Variants of a nanobody designed against an MmcQ/YjbR family protein

Target, an MmcQ/YjbR family DNA-binding protein from Pseudomonadota: MTPAQARQLALGLPGAVEKPHHDLTSFRLPGVKGRIFATMTPDGAELRAFIKDDDARDAWIAREPGAVQPLYWGGKRCGVKVLLAHAKPAWVQPLLAQAWRDNGGPRADVATLG

Starting nanobody: QVQLQESGGGLVQPGGSLRLSCAASGFTISDSHMSWVRQAPGEGREWVSFIPADVGFIYYADSVKGRFTIARDNVKNTLYLLMDSLKSDDTAVYYCAKKEVIEGMPTLDYWGQGTQVTVSS

The two are predicted to dock like this:
């Protein structure tokens, strides 16, 4: 799948916004302290999703071993990375929805009602 | 000229059912990320359900899973929320929402006026 497709899936989640984060694109919840649930590398090769549960991370890797790898920060697993060249929208969408849920998506601040 | 008009709310007894409708104009509902949001008195807003434009994954909040169903009618250009086994905790104003994602643009959210659902014993 393409980086543009990945962006569409991430930003399609309720409340999701896009902001720069160092040299990455970040997908996060709104507000000054909104959590990041996913990032994408500048070359668009990797989508990185922050998933809390170890069993959930292992399940994703086992399901798509050619496309999903562990994501580490400081020697600790913090999520998964998705190789977009080997990924399909059909399973990337629920993977991103899980990251969104894990990072406060269901109760995130919403835009002012019009 | 995106417009969303909710209807179908009302007063029901616990265990009852309602179907909420969201009539859409100015865009095609099947091409859009659509959701239902509710706000109970004195509380923040909660994402109840969403249906993405192009994929089959549908989100339901844990509090409504198994009782509520989100659906689209592409002929009528209408989003539905089918609510069964209603509880007093489901009392809220329910809003239909559309999210627009365009390459190179900030995301945009559109909201309806809301419809009141009251579940009382």
């Amino acid at each position: 799948m393409t980086p543009a497709q990945a962006r569409q899936l991430a930003l399609g989640l309720p409340g999701a916004v896009e902001k720069p984060h160092h040299d990455l694109t970040s997908f996060r919840l709104p507000g000054v302290k909104g959590r990041i649930f996913a990032t994408m590398t500048p070359d668009g090769a990797e989508l990185r999703a922050f998933i809390k549960d170890d069993d959930a991370r292992d399940a994703w890797i086992a399901r798509e071993p050619g496309a999903v790898q562990p994501l580490y920060w400081g020697g600790k697993r913090c999520g998964v990375k998705v190789l977009l060249a080997h990924a399909k929208p059909a399973w990337v969408q629920p993977l991103l929805a899980q990251a969104w849920r894990d990072n406060g998506g269901p109760r995130a601040d919403v835009a002012t009602l019009g | 000229q995106v417009q969303l008009q909710e209807s179908g709310g009302g007063l029901v007894q616990p265990g009852g059912s309602l179907r909420l409708s969201c009539a859409a104009s100015g865009f095609t509902i099947s091409d859009s990320h659509m959701s239902w949001v509710r706000q109970a008195p004195g509380e923040g807003r909660e994402w109840v359900s969403f249906i993405p434009a192009d994929v089959g994954f549908i989100y339901y909040a844990d509090s409504v899973k198994g009782r509520f169903t989100i659906a689209r009618d592409n002929v009528k250009n209408t989003l539905y929320l089918l609510m069964d086994s209603l509880k007093s905790d489901d009392t809220a104003v329910y809003y239909c929402a559309k999210k627009e994602v365009i390459e190179g643009m900030p995301t945009l959210d559109y909201w309806g006026q809301g419809t009141q659902v009251t579940v009382s014993s």

The site comprised the target's first helix and following loop, around Arg7 to Ala16, and a later helix and tail, from Pro89 to Leu113. Numbering is sequential along each chain and follows no antibody scheme. All structures and binding outcomes here were computed, not measured. Each candidate altered binder residues in the parent sequence, the best design up to that point.

Candidate 1 changed phenylalanine 57 to glycine, valine 101 to threonine, glutamate 103 to aspartate and methionine 105 to aspartate. Phe57, in CDR2, lay against target Gln93, Pro94 and Ala97; the others, in CDR3, met the target's first helix. It came out far behind in the prediction. No reliable binding mode emerged, and removal of the ring was one possible cause.

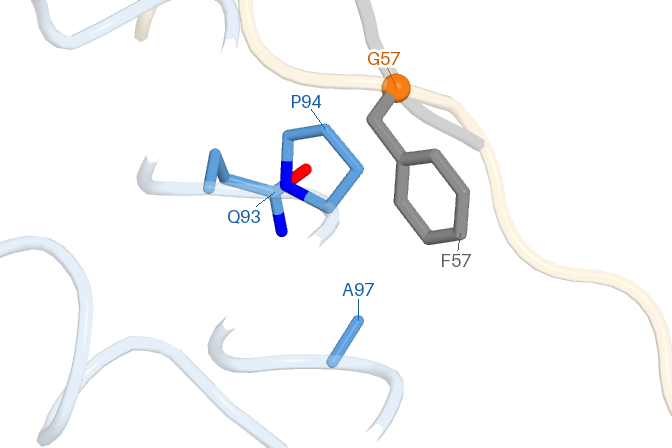
Phenylalanine 57 to glycine, overlaid on the parent pose near target Gln93, Pro94 and Ala97, with the old residue gray, the new orange and the target blue. Only one of the repeated predictions is pictured each time, with dashes for its possible hydrogen bonds; the description keeps to bonds found in a majority of the models.

Candidate 2 changed phenylalanine 50 to valine, valine 55 to glutamate, phenylalanine 57 to leucine and tyrosine 59 to glutamate. The aromatic residues covered target Leu13, Pro14, Pro106 and the later helix, while Val55 grazed target Gln93. The prediction put it far behind. Its placement was uncertain, plausibly because CDR2 had lost so much nonpolar surface.

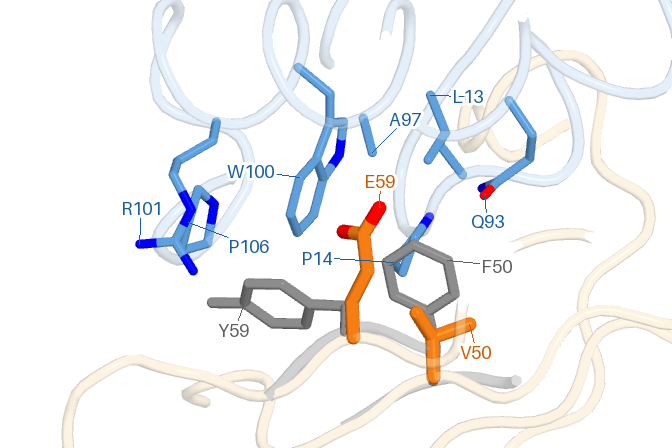
Phenylalanine 50 to valine and tyrosine 59 to glutamate, overlaid near target Pro14, Trp100 and Pro106.

Candidate 3 changed valine 55 to histidine and phenylalanine 57 to tryptophan, both beside target Gln93. It came out far behind in the prediction, without a dependable pose. The larger rings may have crowded the helix.

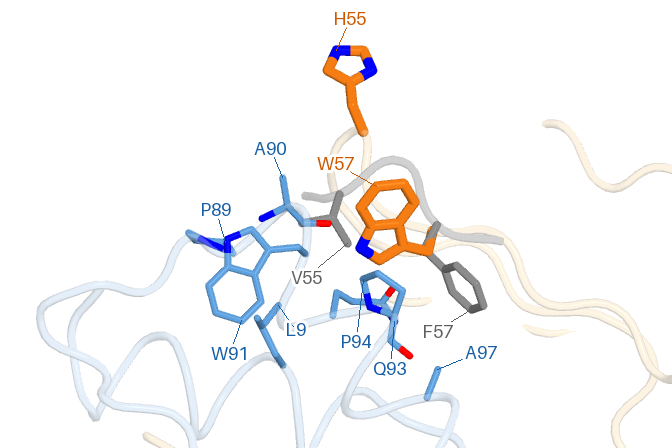
Valine 55 to histidine and phenylalanine 57 to tryptophan, overlaid near target Gln93 and Pro94.

Candidate 4 changed glutamate 103 to proline and glycine 104 to valine, where CDR3 only brushed target Arg7. In the prediction it fell far behind and could not be placed reliably. Both replacements restrict the backbone, so the loop may have been distorted.

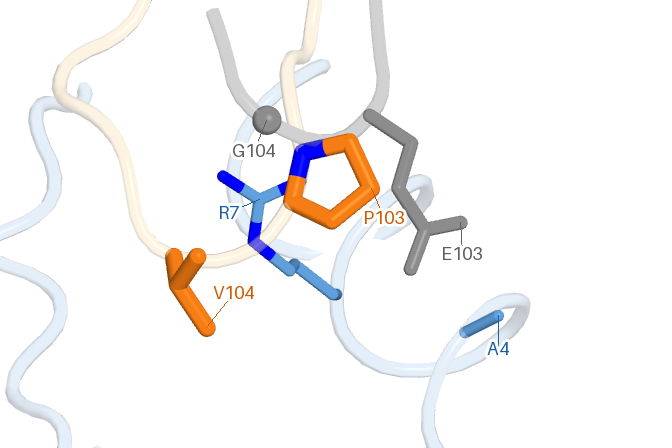
Glutamate 103 to proline and glycine 104 to valine, beside target Ala4 and Arg7.

Candidate 5 changed histidine 33 to proline, lysine 99 to arginine, valine 101 to isoleucine and threonine 107 to serine. His33 touched target Gly12, Lys99 hydrogen-bonded to the backbone of target Leu11, Leu13 and Ala16, and the other two rested on target Leu11. It came out behind in the prediction. With the pose unresolved, contacts could not explain why.

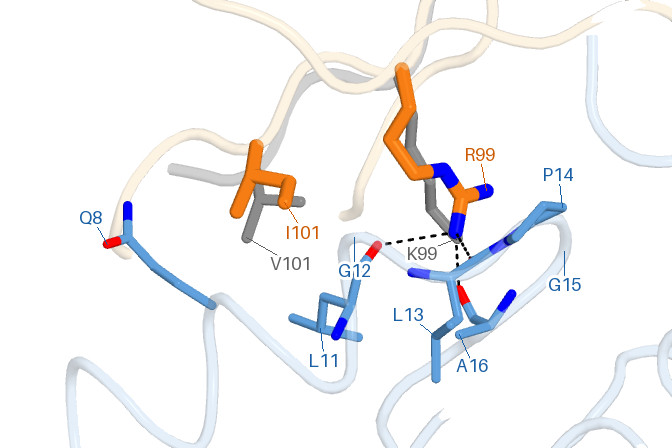
Lysine 99 to arginine and valine 101 to isoleucine, beside target Gln8, Leu11 and Ala16.

Candidate 6 changed proline 52 to asparagine, phenylalanine 57 to lysine, lysine 99 to valine and valine 101 to asparagine. The first pair bordered target Gln93 and the second engaged target Leu11. It finished far behind in the prediction, with no settled placement. Valine cannot supply lysine's side-chain hydrogen bonds, which may have contributed.

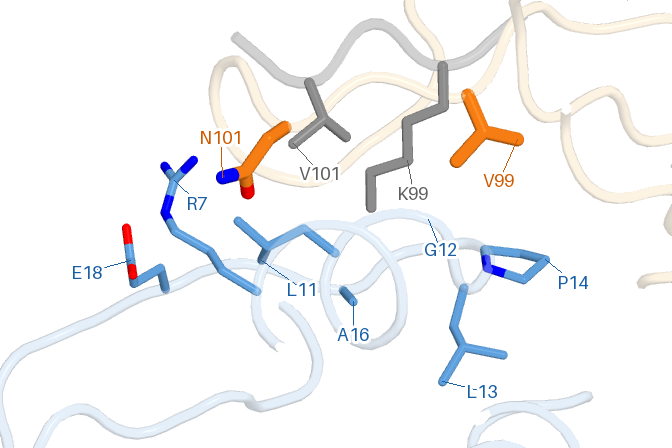
Lysine 99 to valine and valine 101 to asparagine, overlaid near target Leu11, Leu13 and Ala16.

Candidate 7 changed phenylalanine 50 and tyrosine 59 to tryptophan, valine 101 to isoleucine and aspartate 109 to glutamate. Both rings met target Trp100, Val101 touched target Gln8 and Leu11, and Asp109 skimmed target Ala111. The prediction left it behind the parent sequence. Its pose was uncertain, perhaps because the larger side chains fitted poorly.

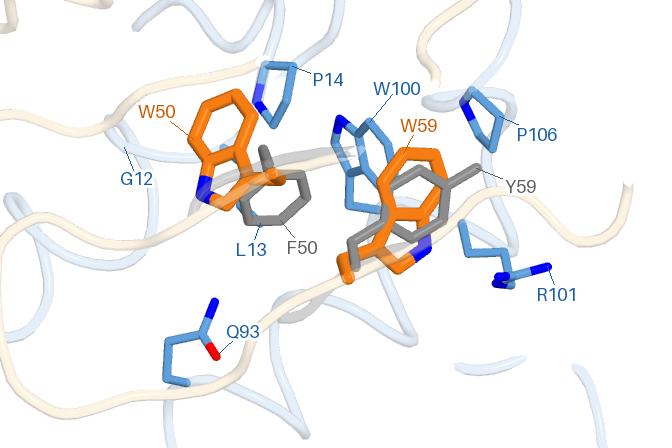
Phenylalanine 50 and tyrosine 59 to tryptophan, overlaid near target Pro14, Trp100 and Pro106.

Candidate 8 changed only phenylalanine 57 to tyrosine, at the contact with target Gln93, Pro94 and Ala97. It came out ahead in the prediction and became the parent sequence. Tyr57 stayed against target Pro94 and Ala97, and its backbone hydrogen-bonded to target Gln93. In the binder's framework, Val37 gained contact with target Val110, while Trp47 and Tyr95 lost their packing against target Pro106 and Leu113, respectively. Tyrosine probably preserved the ring's fit while adding a hydroxyl suited to the polar surroundings.

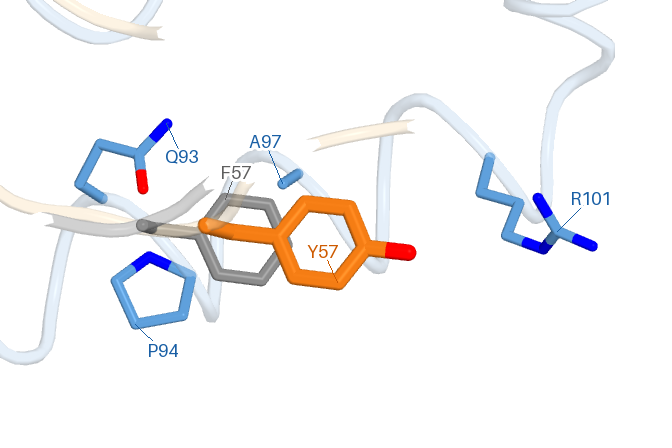
Phenylalanine 57 to tyrosine, beside target Gln93, Pro94, Ala97 and Arg101.

Candidate 9 changed phenylalanine 50 to aspartate, replacing a ring that now covered target Gly12, Leu13 and Pro14. This alone put it far behind in the prediction. No credible pose remained, probably because a short, charged side chain suits this nonpolar patch poorly.

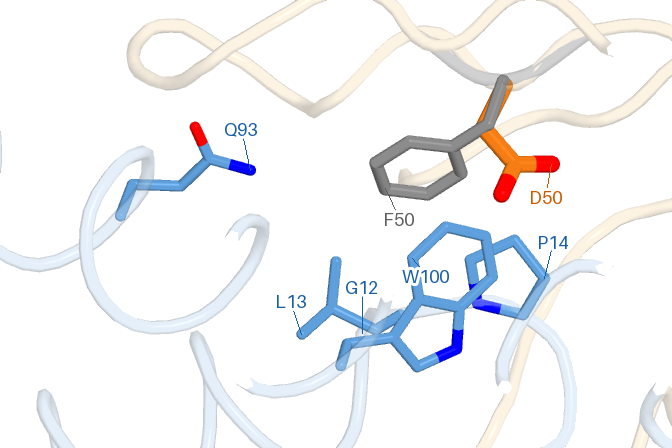
Phenylalanine 50 to aspartate, overlaid near target Gly12, Leu13 and Pro14.

Candidate 10 changed methionine 105 to arginine and threonine 107 to proline. The Met105 backbone hydrogen-bonded to target Arg7, and Thr107 leaned on target Leu11. The pair came out far ahead in the prediction and was carried forward. Both contacts persisted, and binder Trp47 gained a hydrogen bond to the backbone of target Ala108. Proline may have steadied CDR3, although neither change was tested alone.

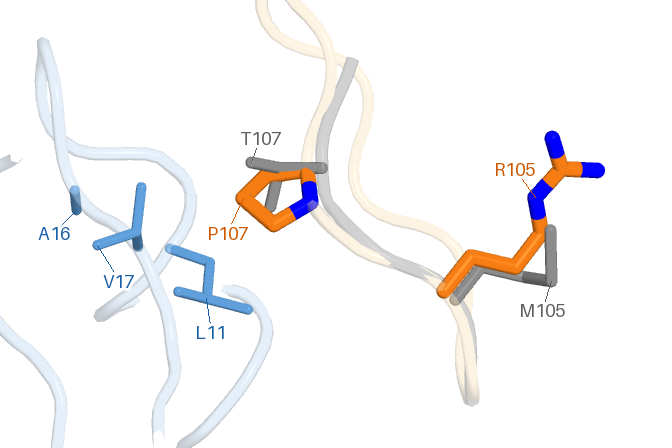
Methionine 105 to arginine and threonine 107 to proline, with target Leu11, Ala16 and Val17.

Candidate 11 changed histidine 33 to tyrosine, lysine 99 to arginine, isoleucine 102 to threonine and glycine 104 to asparagine. The first two touched target Gly12, and the others lay at target Arg7. The prediction placed it far behind. Tyr33 added a hydrogen bond to the backbone of target Gln8, and Arg99 kept lysine's bonds, but binder Val37, Phe50 and Tyr57 lost packing against target Val110, Gly12 and Arg101, respectively. Those losses may have outweighed the gains.

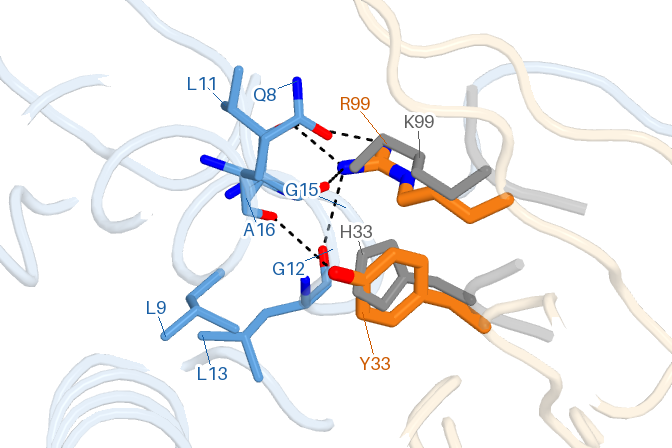
Histidine 33 to tyrosine and lysine 99 to arginine, beside target Gln8, Gly12 and Ala16.

Candidate 12 changed lysine 99 to histidine and glutamate 103 to tyrosine. Lys99 bonded to the target's early loop, whereas Glu103 scarcely reached target Arg7. It came out far behind in the prediction and lacked a reliable pose. Histidine was possibly too short to reach the loop's backbone.

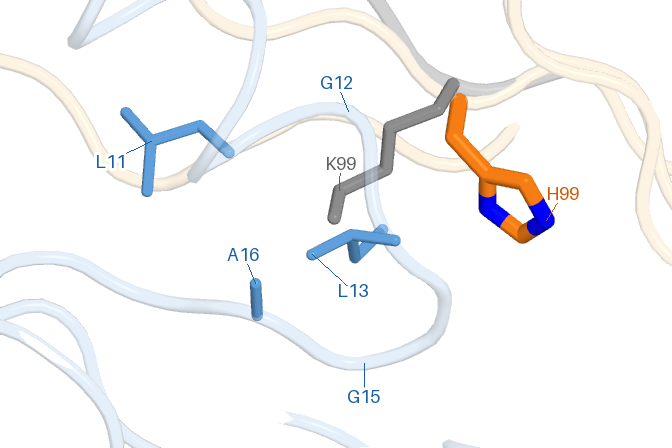
Lysine 99 to histidine, overlaid near target Leu11, Leu13 and Ala16.

Candidate 13 changed glycine 56 to arginine, at a marginal contact with target Gln93. In the prediction it came out behind. Arg56 merely brushed target Pro89 and Ala90, and although binder Trp47 gained contacts, Tyr57 lost its backbone hydrogen bond to target Gln93. Glycine may permit a turn that positions its neighbor.

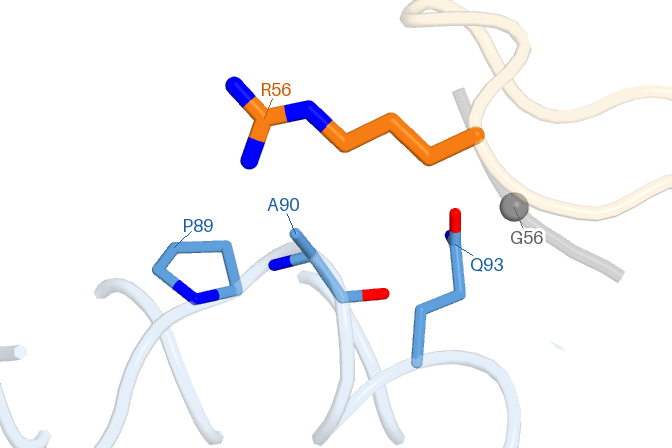
Glycine 56 to arginine, beside target Pro89, Ala90 and Gln93.

Candidate 14 changed tyrosine 57 to phenylalanine. In this parent sequence, Tyr57 lay along the later helix and also hydrogen-bonded to target Arg101. The reversal came out far behind in the prediction. Phe57 kept the packing and the backbone bond to target Gln93 but lost the bond to target Arg101, and binder Trp47 lost its bond to target Ala108. This isolated the hydroxyl, which probably helped by engaging the arginine.

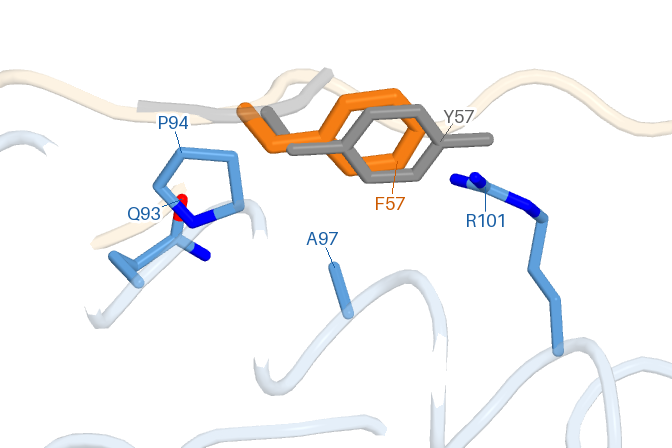
Tyrosine 57 to phenylalanine, beside target Gln93, Pro94, Ala97 and Arg101.

Candidate 15 changed histidine 33 to tyrosine, tyrosine 57 to threonine, tyrosine 59 to arginine and aspartate 109 to leucine. His33 met target Gly12, the tyrosines spanned the later helix and target Pro106, and Asp109 grazed target Leu113. It landed far behind in the prediction, with no clear binding mode. Losing both rings and adding positive charge near target Arg101 were plausible causes.

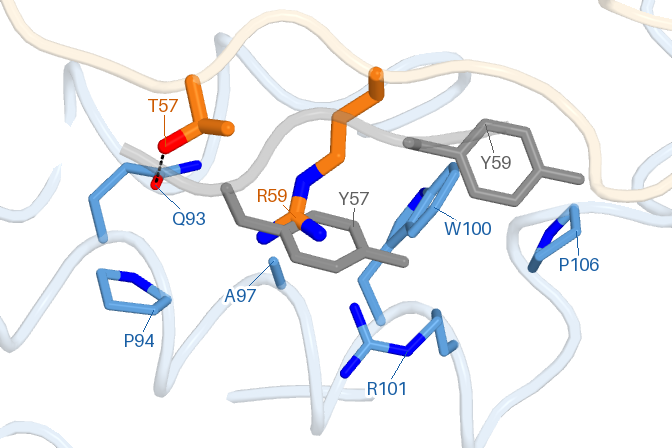
Tyrosine 57 to threonine and tyrosine 59 to arginine, overlaid near target Ala97, Trp100 and Arg101.

Candidate 16 changed isoleucine 102 to serine, arginine 105 to glycine, proline 107 to serine and aspartate 109 to glutamate. The first two bonded to target Arg7 through their backbones, Pro107 rested on target Leu11, and Asp109 lay near target Leu113. The prediction put it far behind. Yet the bonds to target Arg7 survived, and Ser107 and Glu109 added bonds to the target backbone at Ala16 and Gly15, respectively. A more flexible CDR3 may have cost more than these supplied.

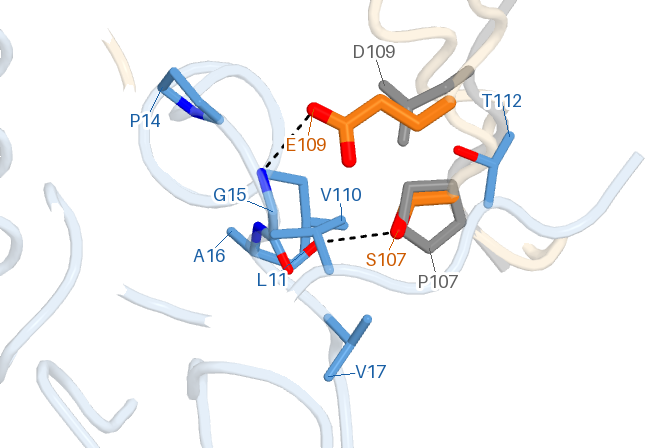
Proline 107 to serine and aspartate 109 to glutamate, beside target Leu11, Gly15 and Ala16.

Candidate 17 changed isoleucine 29 to valine, aspartate 54 to isoleucine, lysine 99 to arginine and leucine 108 to tyrosine. Ile29 and Asp54 had no lasting target contact, Lys99 bonded to the early loop, and Leu108 skimmed target Leu113. It came out ahead in the prediction, and all four changes entered the parent sequence. Ile54 settled against target Leu9, Pro89 and Gln93, Arg99 kept lysine's bonds and also touched target Gly15, and Val29 and Tyr108 made no persistent contact. The added nonpolar packing was a plausible, though unisolated, source of the gain. Arg99 had also appeared in two losing candidates, so its own effect remained unclear.

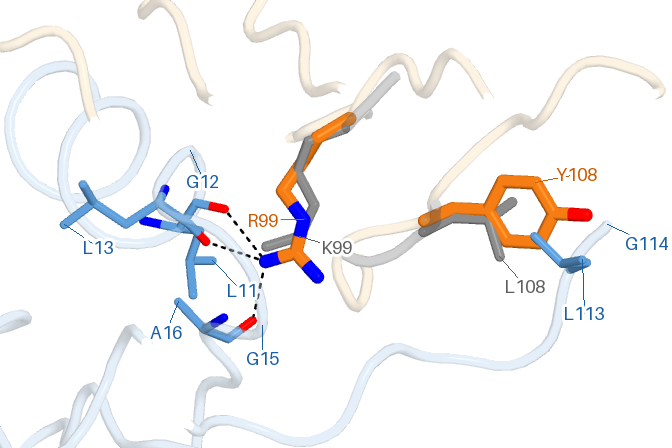
Lysine 99 to arginine and leucine 108 to tyrosine, with target Leu11, Gly15, Ala16 and Leu113.

Candidate 18 changed phenylalanine 50 to methionine and valine 101 to asparagine. Phe50 covered target Gly12 to Pro14, and Val101 sat against target Gln8 and Leu11. It fell far behind in the prediction, its placement unresolved. Flexible methionine may have replaced the flat ring poorly, or polar asparagine may have been ill suited to target Leu11.

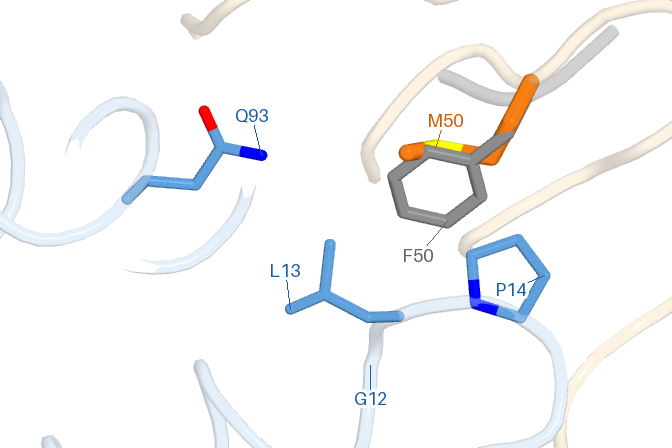
Phenylalanine 50 to methionine, beside target Gly12, Leu13 and Pro14.

Candidate 19 changed serine 35 to glycine, phenylalanine 50 to aspartate, tyrosine 57 to arginine and proline 107 to serine. Ser35 grazed target Pro14, Phe50 covered it, Tyr57 engaged the later helix, and Pro107 met target Leu11. It came out far behind in the prediction, without a trustworthy pose. Asp50 had been damaging alone and may have been sufficient here.

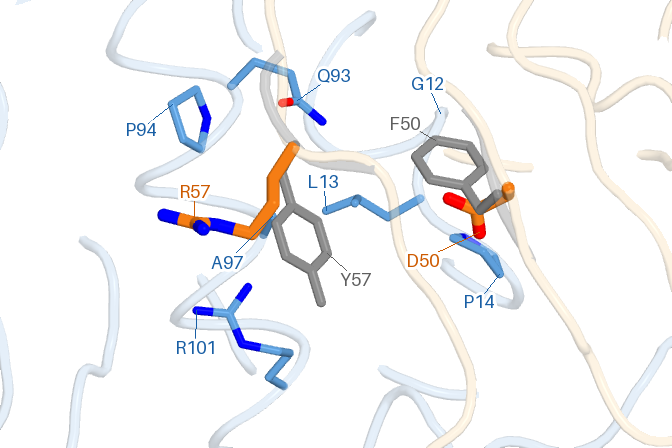
Phenylalanine 50 to aspartate and tyrosine 57 to arginine, overlaid near target Pro14, Gln93 and Arg101.

The best design overall was candidate 17: QVQLQESGGGLVQPGGSLRLSCAASGFTVSDSHMSWVRQAPGEGREWVSFIPAIVGYIYYADSVKGRFTIARDNVKNTLYLLMDSLKSDDTAVYYCAKREVIEGRPPYDYWGQGTQVTVSS

It differed from the start by Val29, Ile54, Tyr57, Arg99, Arg105, Pro107 and Tyr108, and came out far ahead of it in the prediction, with a confidently modelled interface.

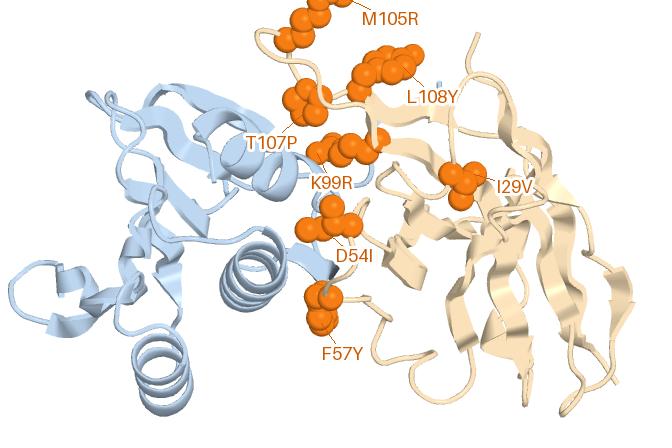
The final complex, with the target pale blue, the binder pale orange and side chains differing from the start as orange spheres.

Against this target, the predictions favored an aromatic CDR2: Phe50 over target Gly12 to Pro14, Tyr57 along the later helix with a hydrogen bond to target Arg101, and Tyr59 against target Trp100 and Pro106. Single changes supported Phe50, Gly56 and Tyr57. Evidence from combined changes pointed to a long, positive hydrogen-bond donor at binder position 99, nonpolar Ile54 near target Leu9, and Val101 and Pro107 on target Leu11, with Arg105 accompanying the proline. The binder's Val37, Arg45, Trp47 and Trp111 held the target's tail around Val110 but were never varied. The predictions disfavored aspartate at binder position 50 and arginine at 56, along with combinations that removed or expanded the CDR2 rings, shortened residue 99 or probably disturbed the shape of CDR3, even when new hydrogen bonds formed.